Substitutions in a nanobody designed against a bacterial C_GCAxxG_C_C family protein

Target sequence: MQNPKIQAAFKKAFTLYEGKETPHRSCGICLAETFNLETKPYQSLRKGGITGEGQCGAIKAGELVLGEIFGDPSPTGKVTQKLQKAILRFNELYKQELDFGNSESIICNSLTGQFAEFHSTERHSFCTNLASGVAKIIAQILDEFGEDFEIKPIK

Starting nanobody, numbered sequentially along the chain: QVQLVESGGGVVQTGDSLMLSCTVSGHPLKYLSAGWFRQTPRKQREFVAAIRNYDGKTIYGNSVKGRFTVSRDNAKNMVYLRMNSLKPEDTAVYFCAVDFGGLKRPYLPEYYEYWGQGTQVTVSS

In silico complex, binder last:
């Protein structure tokens, strides 16, 4: 039933964030690279907008990936119907499906603060799974919308 | 894709122990949360136990808590259910199920994309 590209997106994001087989990529960067996008603009999404006070960088990056794919390229254009529908679907799916552990919030400090140490194995595994889950949801949306996409190998 | 094969079912007596195994193929188990469910002919599928992919945290159905233990071996790509102090009401077909990532509500069967064919456990009085 499930498109194998959805599983591939999960696995690519997992590998990129985990940092065992290839060097670690931070949450927003992980999402951008998973979908073959330029990673430099995503640098500011690290650790909840650098300060931890912003939303999870993986979730925020998911919004940006959808904007990249479905947004109007003109700065004076209107919100496209596809982008509007994709964002609404993304909001529904991540709230329904993602495991936030004990956090009631998607603020990075809330998500990571449930662990004793930010640089712990437990926090790292949690965030690896969270970033991978976002990538899976983005791939699911692309598949539902009939959008052709590719999950390229990690370089 | 992911394929699951349960084994270890059989006929046992009240009070006995039994271990079920679930062989997972197609993808490394480290990506997958796993659950065990059971089905009797007249009842809806009942949640038994689950183990979360990224940290191995376990959760149990109320009727089996304290008697059953779910575990896994990521190196062998196996999920296990140890059933102790079996009772006649534990008689059911037991299913292994998995999905990619941590599951928000692992006790809900609709959150699992992949299912095994099931293995019968029969507990005699």
């Amino acid at each position: 039933m499930q498109n194998p590209k959805i599983q591939a997106a999960f696995k690519k994001a997992f590998t990129l964030y985990e940092g065992k087989e290839t060097p670690h990529r931070s949450c927003g960067i992980c999402l951008a690279e998973t979908f073959n996008l330029e990673t430099k603009p995503y640098q500011s999404l690290r650790k909840g907008g650098i300060t931890g006070e912003g939303q999870c960088g993986a979730i925020k990056a998911g919004e940006l990936v959808l904007g990249e794919i479905f947004g109007d390229p003109s700065p004076t254009g209107k919100v496209t119907q596809k982008l509007q529908k994709a964002i609404l679907r993304f909001n529904e799916l991540y709230k329904q499906e993602l495991d936030f552990g004990n956090s009631e919030s998607i603020i990075c400090n809330s998500l990571t603060g449930q662990f004793a140490e930010f640089h712990s194995t437990e926090r790292h595994s949690f965030c690896t799974n969270l970033a991978s889950g976002v990538a899976k949801i983005i791939a699911q949306i692309l598949d539902e919308f009939g959008e052709d996409f590719e999950i390229k190998p990690i370089k | 894709q992911v394929q699951l094969v349960e084994s270890g079912g059989g006929v046992v007596q009240t009070g006995d122990s039994l271990m079920l195994s679930c062989t997972v193929s197609g993808h490394p188990l480290k990506y997958l949360s796993a659950g065990w469910f059971r089905q009797t002919p007249r009842k809806q599928r009942e949640f038994v136990a689950a183990i979360r992919n990224y940290d191995g945290k376990t959760i149990y159905g109320n009727s089996v808590k304290g008697r059953f233990t779910v575990s896994r071996d990521n190196a062998k790509n196996m999920v296990y259910l140890r059933m102790n102090s079996l009772k006649p009401e534990d008689t059911a077909v037991y299913f292994c199920a998995v999905d990619f990532g941590g599951l928000k509500r692992p006790y809900l069967p609709e959150y699992y994309e992949y299912w095994g064919q099931g293995t019968q456990v029969t507990v005699s009085s």

All structures and binding effects described here are computed estimates and would need to be confirmed by experiment.

The first step, G101R in the nanobody's CDR3, is predicted to diminish binding greatly. The original glycine only grazes target F10 and N129, and with arginine there is no reliable bound structure. A long, charged side chain probably cannot fit where the loop passes these helical residues, so the starting design is kept.

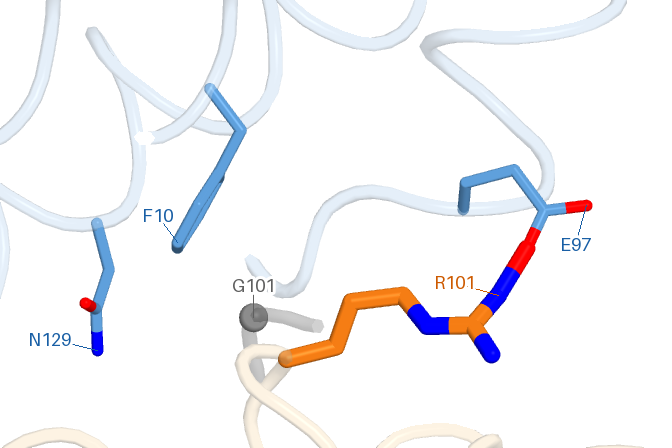
G101R near target F10, E97 and N129, with the old side chain gray, the new one orange and target residues blue. Only one of the repeated predictions is pictured each time, with dashes for its possible hydrogen bonds; the discussion ignores those that don't recur across predictions.

With Y114W, also in CDR3, computed binding stays about the same. The tyrosine hydrogen-bonds to target Q7, whereas tryptophan packs against it. Nanobody F100 also gains packing on target K11, and nanobody E113 a hydrogen bond to the backbone of target Q2. The exchange appears roughly even, and Y114 stays.

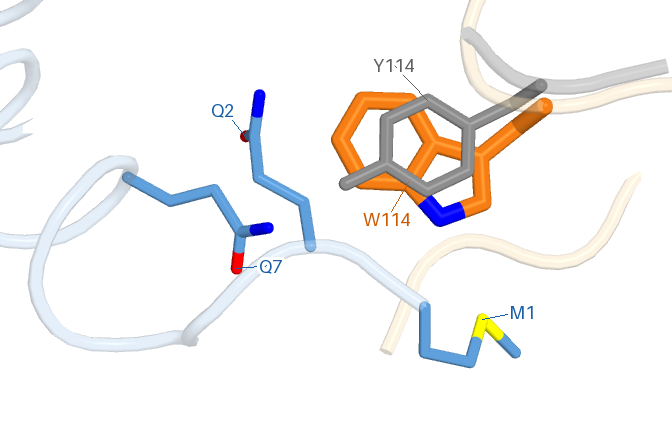
Y114W beside target M1, Q2 and Q7.

The CDR3 substitution F100S ranks far lower and is discarded. The phenylalanine lies against target Q7, F10 and K136, and its backbone hydrogen-bonds to K136. Serine yields no dependable model of the complex, which suggests that this helical surface needs a large nonpolar group to cover it.

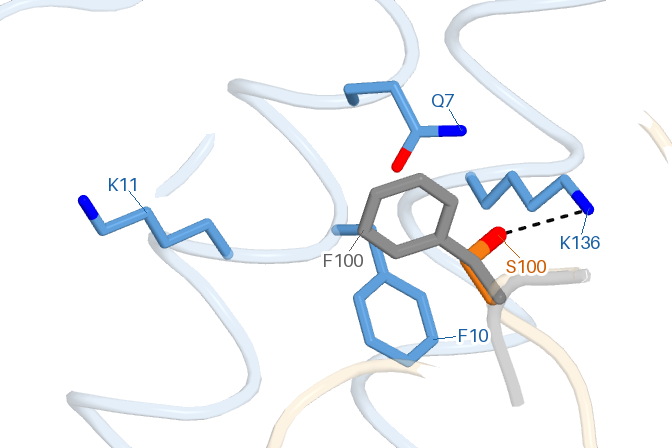
F100S with target Q7, F10, K11 and K136.

Y54W+F100M is predicted to bind worse and is not kept. In CDR2, tryptophan preserves the tyrosine's hydrogen bond to target D99 and its packing on target D99, S125, F126 and N129, and also reaches F115. Methionine still packs on target Q7 and F10 but loses its hold on K136, while nanobody H27 loses its hydrogen bond to target K11. The flexible methionine may be a poor replacement for a flat ring, although the two effects cannot be separated.

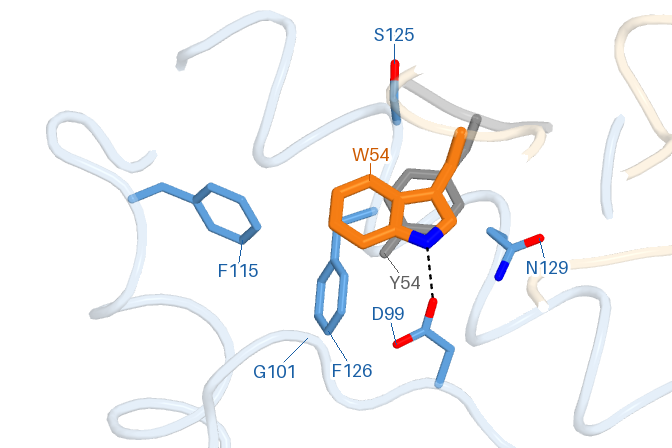
Y54W among target D99, G101, F115, S125, F126 and N129.

For Y31W+N53S, computed binding goes down steeply. Before the change, Y31 in CDR1 rests on target F10, K11 and F14, and N53 in CDR2 hydrogen-bonds to target N129. The variant cannot be placed on the target with confidence. The larger ring may crowd the helix, the shorter serine may miss its partner, or both. Neither substitution is carried forward.

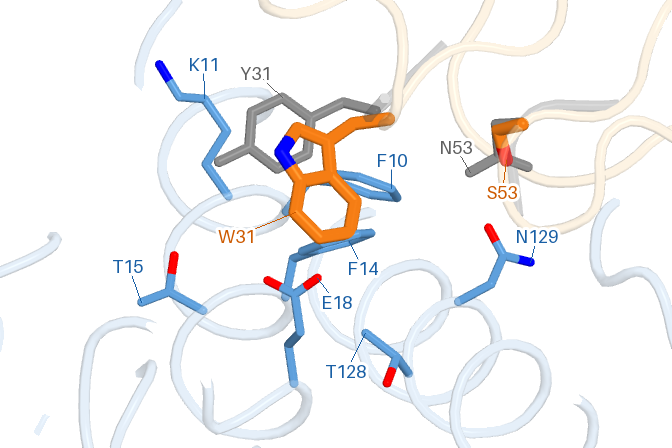
Y31W+N53S laid onto the earlier design's pose, with target F10, K11, F14, T15, E18, T128 and N129.

R52Y+Y111N ranks lower than the starting design, which remains the best design so far. In CDR2, R52 forms a salt bridge with target D99, which the uncharged tyrosine merely brushes. In CDR3, the shorter asparagine loses the hydrogen bond from Y111 to the backbone of target Q96. Contacts shift elsewhere too: nanobody D99 and F100 lose their polar links to target K136, while nanobody K30 and E113 gain salt bridges to target E21 and K136. The gains apparently do not cover the losses, and neither substitution can be singled out.

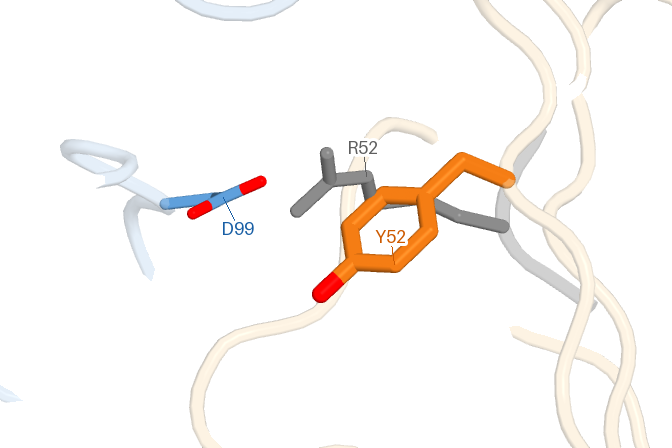
R52Y next to target D99.

The next step, R105H in CDR3, is predicted to boost binding. Arginine hardly meets target Q96, but histidine hydrogen-bonds to its backbone. Nearby, the backbone of nanobody L103 gains a hydrogen bond to target D99, and nanobody K104 packs on target E97 and L98, although nanobody F100 loses its backbone bond to target K136. The compact ring seems to let CDR3 settle along this stretch of the target, and the variant becomes the best design so far.

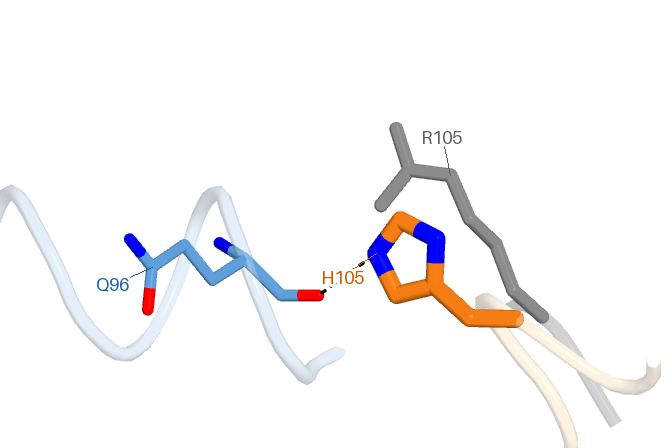
R105H beside target Q96.

On that background, K104T is predicted to bind far worse and is dropped. This CDR3 lysine hydrogen-bonds to the backbone of target K95 and lies across E97 and L98. With threonine, no convincing complex emerges. A short, branched side chain presumably cannot supply both the long packing surface and the distant amino group.

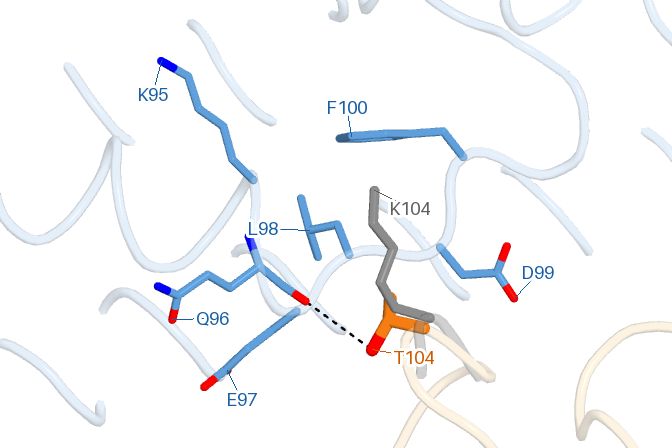
K104T with target K95, Q96, E97, L98, D99 and F100.

Computed binding goes up with P28D+L108D, and both substitutions are carried forward. Neither position, in CDR1 and CDR3 respectively, makes steady contact with the target before or after, and nanobody K104 loses its hydrogen bond to the backbone of target K95. The contacts do not explain the gain, and neither aspartate can be credited alone.

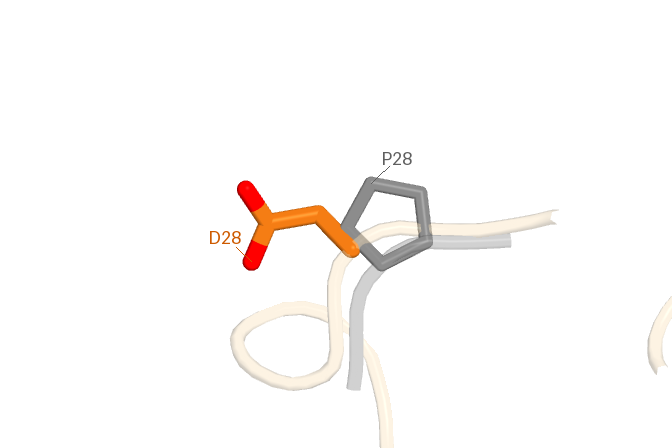
P28D, with no target residue close enough to be drawn.

G101L ranks far below the best design so far and is set aside. Where glycine only skims target F10 and N129, leucine packs on target E97 and G133. Nanobody K104 also regains its bond to the target K95 backbone, and nanobody E113 forms a salt bridge with target K136. These added contacts do not account for the decline. Since arginine also fares poorly here, the loop probably depends on glycine's small size or backbone freedom.

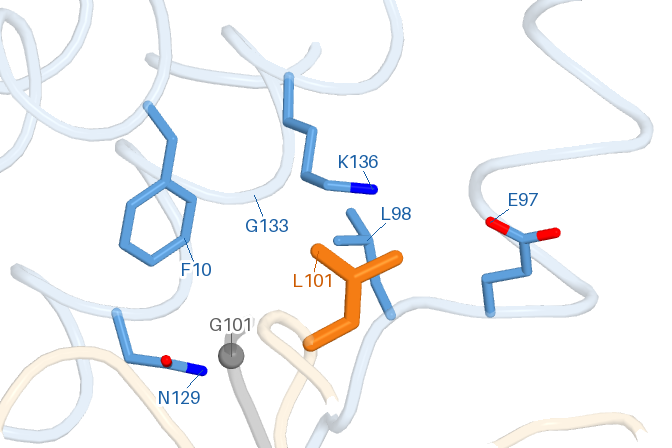
G101L among target F10, E97, L98, N129, G133 and K136.

Y31I+R52T is predicted to diminish binding sharply, so Y31 and R52 stay. The pair removes the aromatic ring that covers target F10, K11 and F14, along with the arginine that packs and pairs with target D99. No trustworthy bound arrangement results, and either loss could be responsible.

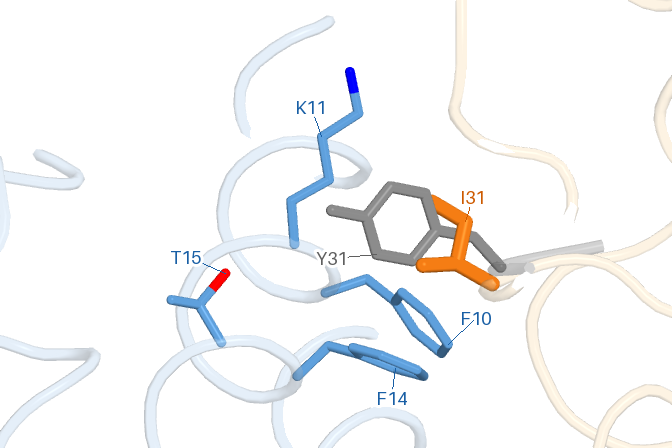
Y31I facing target F10, K11, F14 and T15.

The pair K30E+K104T is predicted to bind much worse and is not retained. K30 in CDR1 packs on target F14 and forms a salt bridge with target E18, while K104 now lies along target Q96, E97 and L98. The variant's placement is uncertain. Glutamate would be expected to repel E18, but K104T alone already caused a large drop, so the cost of K30E is unknown.

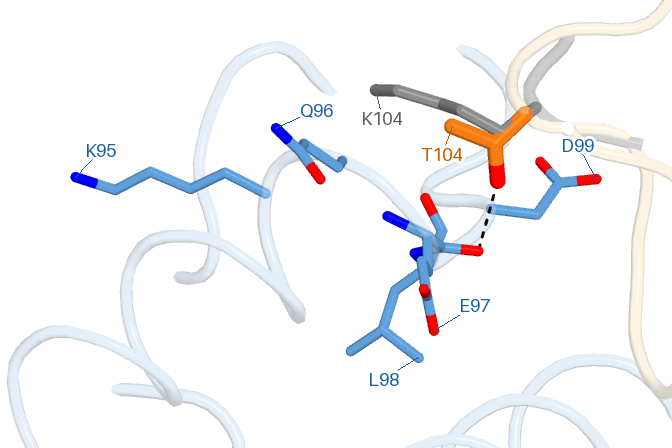
K104T with target K95, Q96, E97, L98 and D99.

With D99R in the nanobody's CDR3, computed binding goes up, giving a new best design so far. The aspartate formed a salt bridge with target K136 in the starting design but by now scarcely reaches it. Arginine puts a like charge near that lysine, which would normally be unfavorable. Meanwhile, nanobody F100 recovers its backbone bond to K136, and nanobody K104 and Y111 gain hydrogen bonds to the backbone of target K95 and E97, respectively. Nanobody H27 lets go of target Q7, and K104 of target Q96. The benefit may be indirect, arising from a better-seated CDR3.

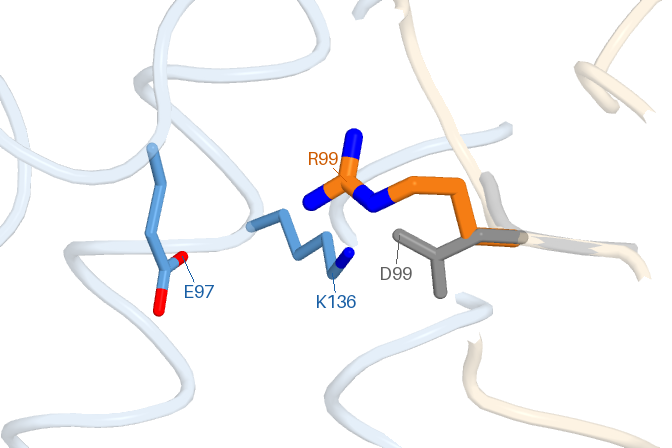
Nanobody D99R near target E97 and K136.

G102N, further along CDR3, ranks far lower and is discarded. Glycine makes only glancing contact with target D99 and N129. Asparagine packs on target D99, but nanobody R52 and Y54 lose their packing on that residue and L103 loses its backbone bond to it. Although nanobody K104 gains contacts with target Q96 and L98, the added side chain appears to displace more useful interactions.

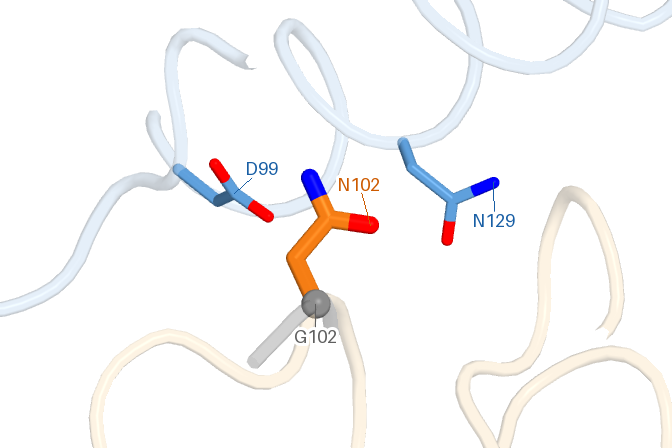
G102N beside target D99 and N129.

R52S is predicted to diminish binding greatly and is not adopted. Serine keeps neither the arginine's salt bridge nor its packing with target D99. Nanobody Y54 also loses packing there, and nanobody F100 its backbone bond to target K136, while H27 regains packing on target Q7. This lone substitution suggests that a long, positive side chain matters here, in line with the paired variants containing R52Y and R52T.

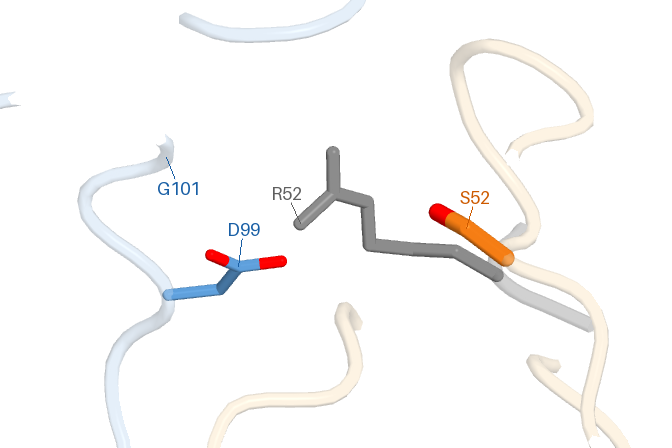
R52S with target D99 and G101.

The best design overall carries P28D+D99R+R105H+L108D. It ranks far higher than the starting design, and its interface is predicted with confidence.

Final sequence: QVQLVESGGGVVQTGDSLMLSCTVSGHDLKYLSAGWFRQTPRKQREFVAAIRNYDGKTIYGNSVKGRFTVSRDNAKNMVYLRMNSLKPEDTAVYFCAVRFGGLKHPYDPEYYEYWGQGTQVTVSS

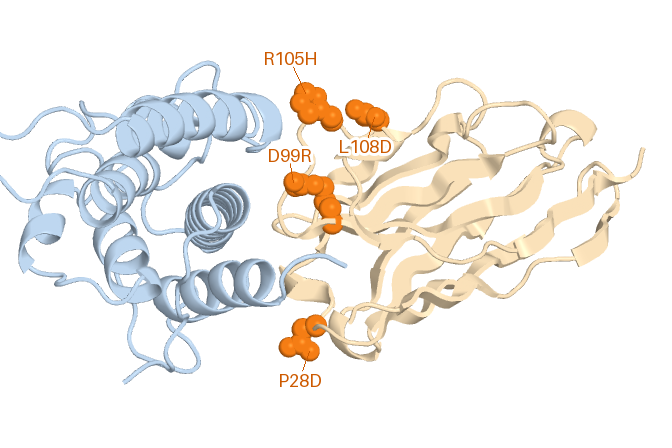
The final complex, with the target pale blue, the nanobody pale orange and side chains that differ from the start as orange spheres.

The predictions favor a nanobody that covers the target's helical surface around Q7, F10, K11 and F14 with aromatic rings, supplied by F100 and Y31, with K30 pairing with target E18. Target D99 calls for a long, positive partner, R52, alongside Y54 packing toward target S125, F126 and N129 and N53 hydrogen-bonding to N129. The evidence for nanobody K30, Y31, N53 and Y54 is less direct, since they change only in pairs. Along target K95 to L98, the predictions favor the long K104 and the compact H105, which join Y111 in hydrogen-bonding to the target backbone.

Nanobody position 114 accepts tyrosine or tryptophan. Arginine at nanobody position 99 and the aspartate pair at 28 and 108 are favored for reasons that their own contacts do not reveal. The changes to avoid are small polar replacements for nanobody R52, F100 or K104, and added bulk at nanobody G101 or G102, where computed binding falls even when the new side chain makes contacts of its own.